Antibody mutations at a carboxymuconolactone decarboxylase-like surface

An arginine on a helix, with glutamates close by, is the most distinctive residue of this site on a carboxymuconolactone decarboxylase-like domain-containing protein from Desulfovibrionaceae. The site also offers nonpolar side chains, exposed loop backbone and an acidic tail. Every structure and binding outcome here is a prediction, with no measurement behind it.

Target sequence: MDTQRYTRGLSKLREVDGRAGEEVMAALEPVCPDLARYVVEFGFGDIYSRPGLSLREREIATVAALSALGYALPQLKVHVRAALNVGITPAEIMEVIIQMAAYAGFPATINAALAAGEVLADAGLLPTGEEEKPA

Starting antibody Fv: VH: QVQLQESGPGLVKPSETLSLTCTVSGGSLSGYAWSWIRQPPGKGLEWIGYIYTGEIRRYNPSLKSRVTISVDTSKKQFSLKLSSVTAADTAVYYCARSIAFNISGEGEIWGQGTMVTVSS VL: QSALTQPASVSGSPGQSITISCTGTSSDVGNLKYLSWYQQHPGKAPKFMIYDVDKRASGVSNRFSGSKSGNTASLTISGLQAEDEADYYCSSRNRKGRIAFGGGTKLTVL

The predicted pose of the binder on its target:
Amino acid sequence: MDTQRYTRGLSKLREVDGRAGEEVMAALEPVCPDLARYVVEFGFGDIYSRPGLSLREREIATVAALSALGYALPQLKVHVRAALNVGITPAEIMEVIIQMAAYAGFPATINAALAAGEVLADAGLLPTGEEEKPA
Amino acid sequence: QVQLQESGPGLVKPSETLSLTCTVSGGSLSGYAWSWIRQPPGKGLEWIGYIYTGEIRRYNPSLKSRVTISVDTSKKQFSLKLSSVTAADTAVYYCARSIAFNISGEGEIWGQGTMVTVSS
Amino acid sequence: QSALTQPASVSGSPGQSITISCTGTSSDVGNLKYLSWYQQHPGKAPKFMIYDVDKRASGVSNRFSGSKSGNTASLTISGLQAEDEADYYCSSRNRKGRIAFGGGTKLTVL
């Protein structure tokens, strides 16, 4: 039972969080292996594997929640990278964050926007909405 | 297993448009950068461009004015058009699923490549 | 005009270790965080070997390892074997999201 949850969870983590998620698990494993296992089993094996929302919808909700919390910026940056994995665009990521100004106030929202911006700049995706010449 | 296969004419006349399609079997197109790379005979690899999330395009600056990359998600295909070709565009053309953007697991996947010759 | 510079060739004897370098030559290359290595045998497509500087792709022998110091990345092949004779390319994504390949290095196994 737990082995099945772990296997499903690891597969889901790779699909959603990708390399960023693997990096977090590798960093967490020597520090607290039980917490790493709980993230895989409960977070991904159970929660993210529920059929009621698409992975895209789940990552929108996760980016919103981490942005609004204000204290979870390292995990927000992981989930900005995950959002790109599941097909959320840089412009959409910033729309989610902008919306949090109404609920978490400007200080938390500015910090979230700057943290997301670091991820997007590192990927060469700033400014948002910029495209090179289309067909 | 995800596989990529290039298709298109092997011979193109100078000044015409080179047009290639890459068909993706297995997997999803979302979350990946879908790239075109070429290699002239006896020379090194040259990145042409990619399309990411179906919307974001990046091109090699030396080719940008002549390159169009597009995707058809319903057919699981992405394509390359290179206009106004010359003999210098003769190369093996590869399509690839790039890992430039946070992709874990199987890593980067390349097609077999297709030779395109530009000649009268 | 490659933003990544590799030596044109390197050689080694069976059983030795060799190192192939890849140096970023412009500010556009960044810090090589997303550097990959490819192996290409004659007439074949490139094979994905190393990503993110030092991570081996699935199915790649642990004889292949990657590292970085400053603006120079290195591919090290230990226990050199005849089948390692090939062309090797580095590749990186720059700060504007564009990809560059190094010019390639021919490895000869003597």

Numbering is sequential along each chain, and residues without a heavy-chain or light-chain label belong to the target. Each trial mutates the reference, the best design so far, which is initially the starting antibody.

Trial 1 makes heavy-chain Y59N/S104R. The tyrosine lies against Glu132 and hydrogen-bonds to it through its own backbone; the serine bonds to the Arg14 backbone and touches Gly18, Arg19 and Glu22. Predicted affinity is lower, and no reliable complex emerges. A bulky cation may fit poorly between two target arginines, although either mutation could be responsible.

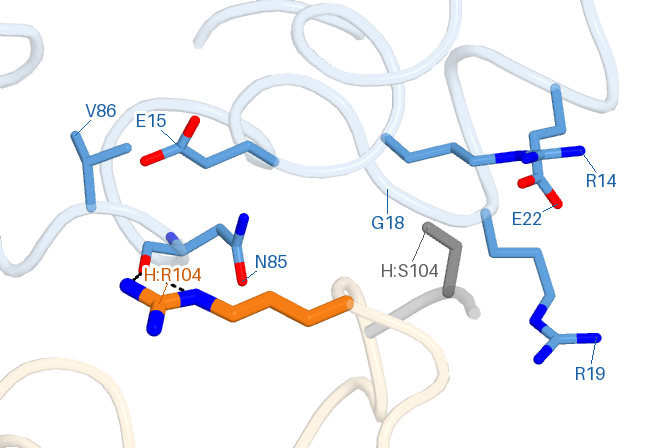
Heavy-chain S104R near Arg14, Arg19 and Glu22, with the old side chain gray, the new one orange and target residues blue. In every panel, a dashed line is a polar contact in that particular model; the description keeps to bonds found in a majority of the models.

Trial 2, light-chain D52N, replaces a CDR-L2 aspartate that forms a salt bridge with Arg19. This gives lower predicted affinity and an uncertain binding mode. Asparagine keeps the shape but removes the charge, so the ion pair probably matters.

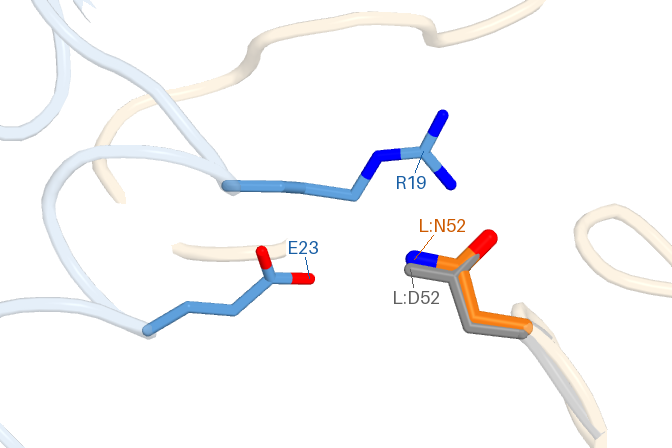
Light-chain D52N beside Arg19 and Glu23, laid onto the reference pose.

Trial 3 pairs heavy-chain I56V/Y59H, altering a CDR-H2 isoleucine that rests on Pro90 and Leu125 and the tyrosine at Glu132. Predicted affinity is about level, and the reference stays. Valine retains both nonpolar contacts, while histidine keeps the backbone bond without the packing. Light-chain Tyr51 also leaves Arg19, but these losses appear inexpensive.

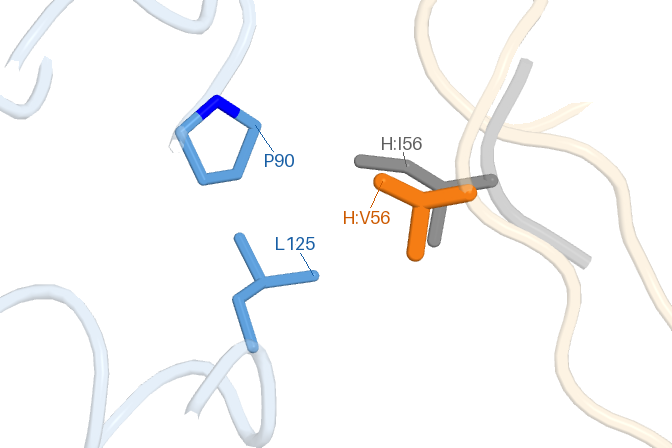
Heavy-chain I56V with Pro90 and Leu125.

In trial 4, heavy-chain Y52S/N102G, the tyrosine being replaced contacts Leu84. The CDR-H3 asparagine bonds to the backbone of Asp17, Arg19, Ala20 and Arg81 and also engages Asn85. Predicted affinity is far lower, with no dependable pose. Removing an aromatic surface and a polar side chain together plausibly leaves too little contact.

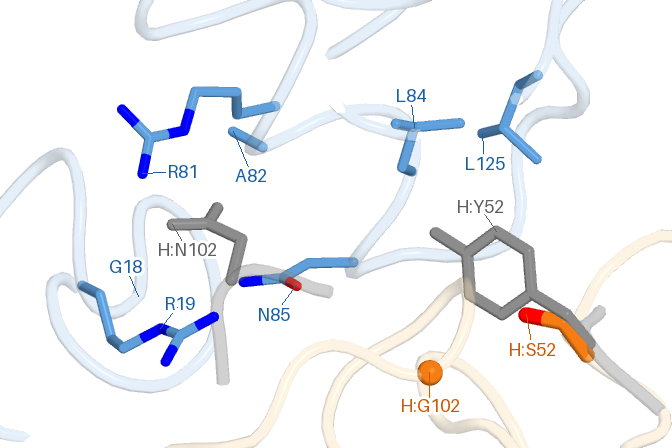
Heavy-chain Y52S/N102G near Arg19, Arg81, Leu84 and Asn85, laid onto the reference pose.

Trial 5, heavy-chain N102L/I103L, changes that asparagine and an isoleucine that only grazes Arg19 and Asn85. There is little change in predicted affinity, so neither is kept. The antibody shifts, placing heavy-chain Leu102 on Leu84 and heavy-chain Leu103 on Asn85. New packing may offset the lost hydrogen bonds.

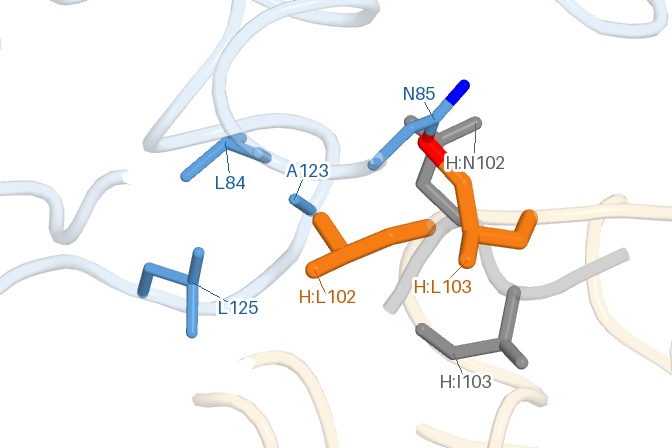
Heavy-chain N102L/I103L near Leu84 and Asn85, with the old binder laid onto the new pose.

Trial 6 introduces heavy-chain G31N/I56L, at a CDR-H1 glycine skirting Leu84, Asn85 and Gly87 and the isoleucine on Pro90 and Leu125. The variant has lower predicted affinity and cannot be placed confidently. Asparagine may crowd the target, or leucine may lack the branching near the backbone that isoleucine and valine share.

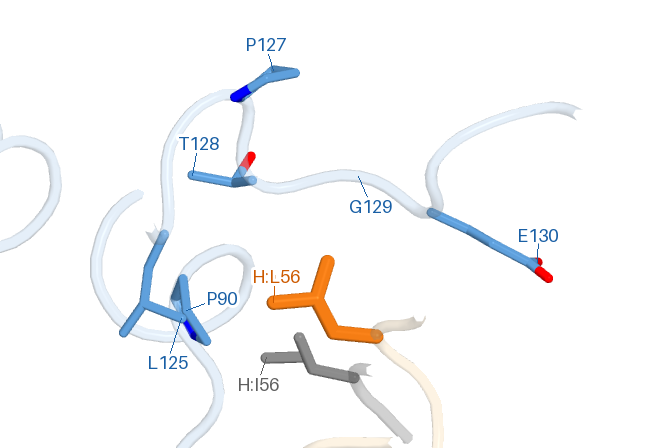
Heavy-chain I56L near Pro90, Leu125 and Thr128.

Trial 7 combines heavy-chain S30G/S104I with light-chain G97V. The first serine brushes Asn85 and Gly87, the second sits against the Arg19 helix, and the glycine lightly meets Ala123 and Gly124. Predicted affinity is much lower, and the pose is unresolved. A second enlargement of heavy-chain position 104 hints at limited room there, without isolating the cause.

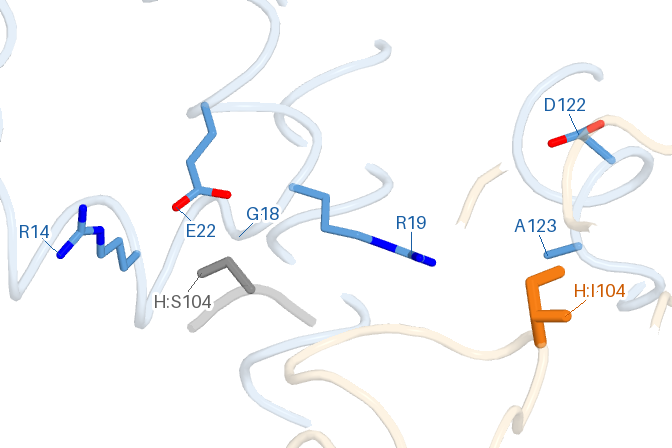
Heavy-chain S104I near Arg14, Arg19 and Glu22, laid onto the reference pose.

Trial 8, heavy-chain Y59Q/N102L, revisits the tyrosine at Glu132 and the asparagine bonded around Arg19. Predicted affinity comes out lower, without a trustworthy complex. Because this leucine is tolerated in trial 5, suspicion falls on the glutamine or on the absence of heavy-chain I103L.

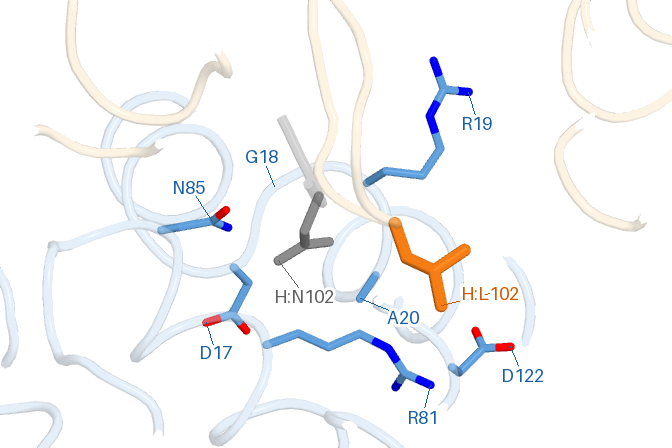
Heavy-chain N102L near Arg19, Arg81 and Asn85.

Trial 9 joins heavy-chain I99V, at a marginal contact with Arg19, to light-chain R98Y, at a CDR-L3 salt bridge with Glu132. The result is lower predicted affinity and no settled pose. Losing a positive charge opposite the acidic tail seems the likelier cause.

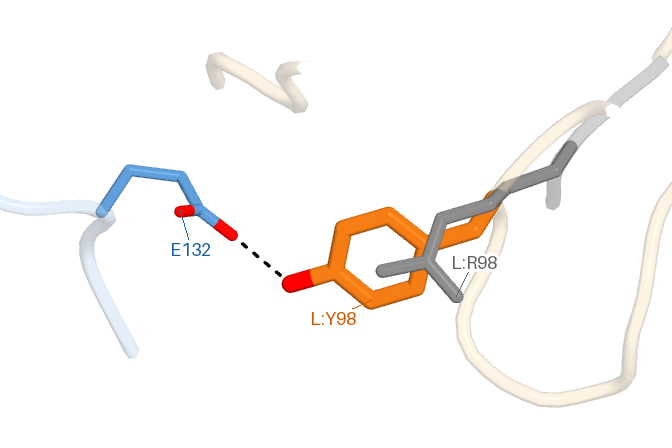
Light-chain R98Y beside Glu132.

Trial 10 makes heavy-chain T53Q/I99Q and light-chain K55R. All three original residues make only glancing contact: threonine with Leu84, Gly87 and Thr89, isoleucine with Arg19, and lysine with Glu23. Predicted affinity is higher, and this design becomes the reference. In a shifted pose, heavy-chain Gln53 lies on Gly87 and Thr89 and bonds to the Ile88 backbone, while heavy-chain Gln99 has no consistent partner. Light-chain Arg55 forms a salt bridge with Glu22, despite lying against the like-charged Arg19. Heavy-chain Tyr52 moves from Leu84 to Pro90, and heavy-chain Glu55 gains a bond to Thr89. Longer polar side chains may help by reaching new partners, but the credit cannot be divided.

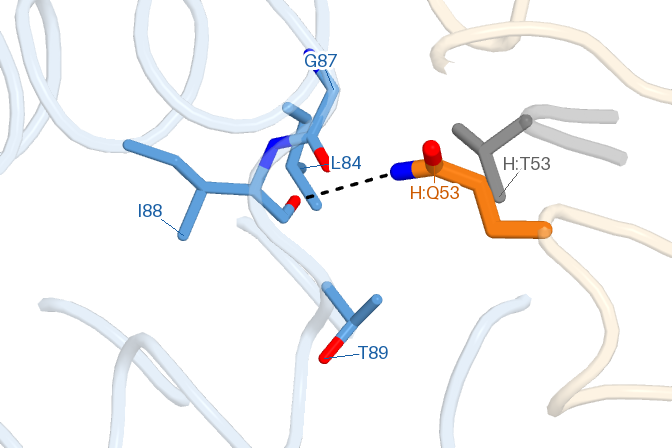
Heavy-chain T53Q with Leu84, Gly87, Ile88 and Thr89.

Trial 11 applies heavy-chain G31Y/R58K and light-chain R55L. The glycine borders Leu84 and Gly87, the heavy-chain arginine bonds to the backbone of Gly124, Pro127 and Gly129, and the light-chain arginine pairs with Glu22. Predicted affinity is far lower, leaving no credible pose. Lysine cannot reproduce arginine's spread of hydrogen-bond donors, leucine cannot form a salt bridge, and tyrosine adds bulk; any of these could contribute.

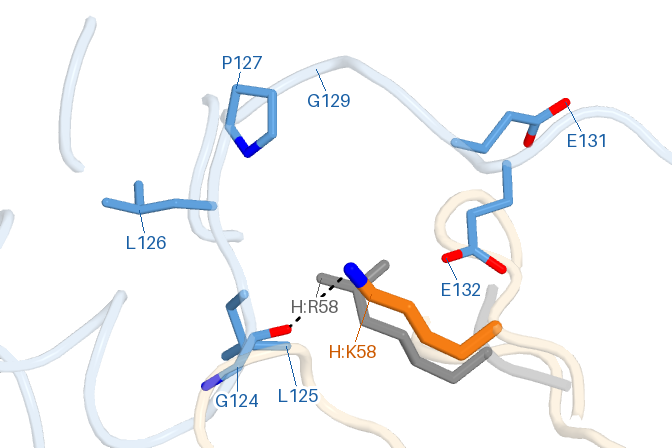
Heavy-chain R58K near Gly124, Pro127 and Gly129.

Trial 12 comprises heavy-chain E55Y/Y59R and light-chain Y34F. The glutamate bonds to Thr89 and the Ala91 backbone, the heavy-chain tyrosine now touches Glu130 and Lys133, and the light-chain tyrosine bonds to Asp122. Together they give lower predicted affinity. Heavy-chain Tyr55 keeps the Ala91 contacts but loses the Thr89 bond, and light-chain Phe34 merely rests on Asp122 and Ala123. Heavy-chain Arg59 gains a salt bridge with Glu132, which apparently does not make up for these losses.

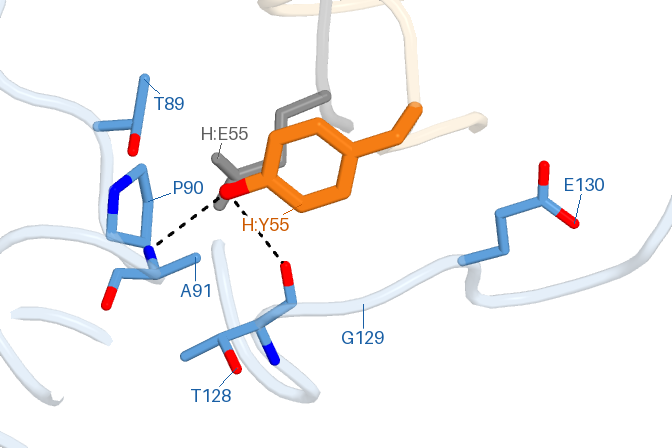
Heavy-chain E55Y near Thr89, Pro90 and Ala91.

Trial 13 tests heavy-chain I56V/N102P. The isoleucine now contacts Pro90, Leu125 and Thr128, whereas the asparagine no longer has a steady partner. Predicted affinity is higher, and both mutations are carried forward. Valine keeps Leu125 and Thr128, and proline makes no lasting contact. Nearby, heavy-chain Gln53 adds a bond to the Leu84 backbone, and heavy-chain Glu55 and Arg57 form backbone bonds with Gly129. Valine may let CDR-H2 settle closer in this pose, or proline may stiffen CDR-H3.

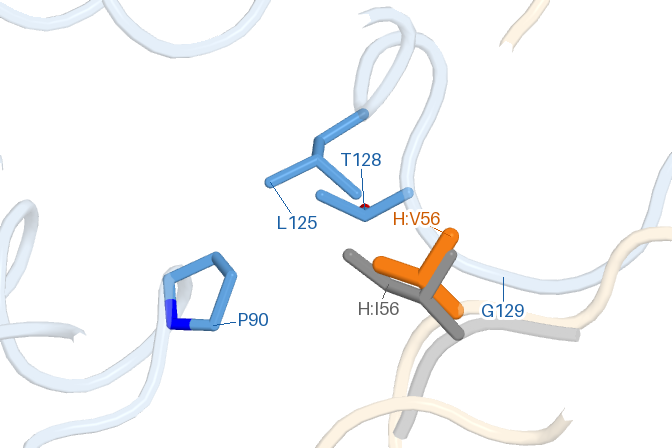
Heavy-chain I56V near Pro90, Leu125, Thr128 and Gly129.

Trial 14 brings together heavy-chain Q53D/G54R and light-chain R55E. The glutamine bonds to the Leu84 and Ile88 backbone, the glycine has no steady contact, and the arginine pairs with Glu22. Predicted affinity is lower than the reference's. Heavy-chain Asp53 touches only Thr89, heavy-chain Arg54 finds no partner, and light-chain Glu55 pairs with Arg19 instead of Glu22. Aspartate, shorter and unable to donate to backbone carbonyls, may cost more than the charge reversal returns.

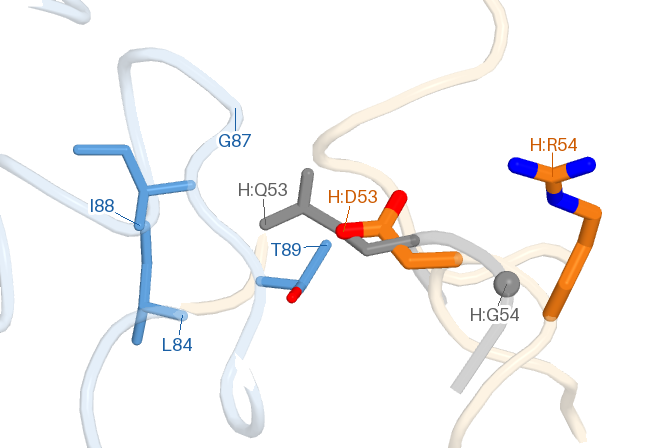
Heavy-chain Q53D/G54R near Leu84, Gly87, Ile88 and Thr89.

Trial 15 makes heavy-chain S30G alone, at a serine that scarcely reaches Gly87. The variant has higher predicted affinity and becomes the reference. Glycine itself only brushes Asn85 and Gly87. Elsewhere, heavy-chain Arg58 gains a bond to the Leu126 backbone and light-chain Tyr34 settles onto Asp122, while heavy-chain Lys64 loses its salt bridge with Glu131. Local contacts do not explain the gain, but it suggests that this mutation is not the main liability in trial 7.

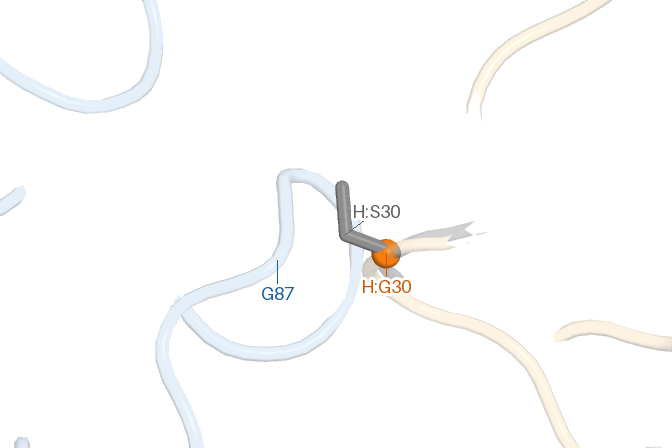
Heavy-chain S30G beside Gly87.

The best design overall therefore carries heavy-chain S30G/T53Q/I56V/I99Q/N102P and light-chain K55R. Its interface is modelled confidently, and its predicted affinity is far higher than that of the starting antibody.

Final design: VH: QVQLQESGPGLVKPSETLSLTCTVSGGSLGGYAWSWIRQPPGKGLEWIGYIYQGEVRRYNPSLKSRVTISVDTSKKQFSLKLSSVTAADTAVYYCARSQAFPISGEGEIWGQGTMVTVSS VL: QSALTQPASVSGSPGQSITISCTGTSSDVGNLKYLSWYQQHPGKAPKFMIYDVDRRASGVSNRFSGSKSGNTASLTISGLQAEDEADYYCSSRNRKGRIAFGGGTKLTVL

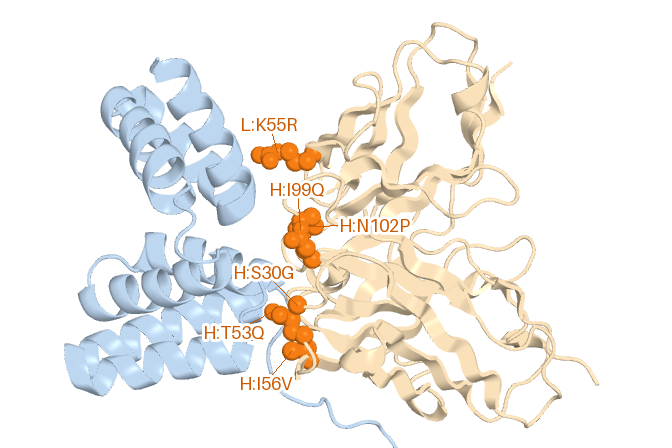
The final complex, with the target pale blue, the binder pale orange and side chains that differ from the start as orange spheres.

Against this target, the predictions favor a CDR-H2 that combines backbone recognition with nonpolar packing. Heavy-chain Gln53 reaches the Leu84 and Ile88 backbone, heavy-chain Glu55 bonds to Thr89 and Ala91, and heavy-chain Arg58 binds the backbone of Gly124, Leu126 and Pro127. Aromatic heavy-chain Tyr52 and compact heavy-chain Val56 cover Pro90 and Leu125 between them, while heavy-chain Phe101 lies on Arg81, Leu84, Val119 and Ala123. The light chain supplies complementary polarity: light-chain Asp52 and Asp54 at Arg19, light-chain Arg55 at Glu22, light-chain Lys33 and Tyr34 at Asp122, and light-chain Arg98 at the acidic tail.

The predictions also favor glycine at heavy-chain position 30 and disfavor neutralizing light-chain Asp52. More tentatively, since these mutations occur only in combination, they argue against enlarging heavy-chain Gly31 or Ser104 and against replacing the side chains that hydrogen-bond to the target's loops.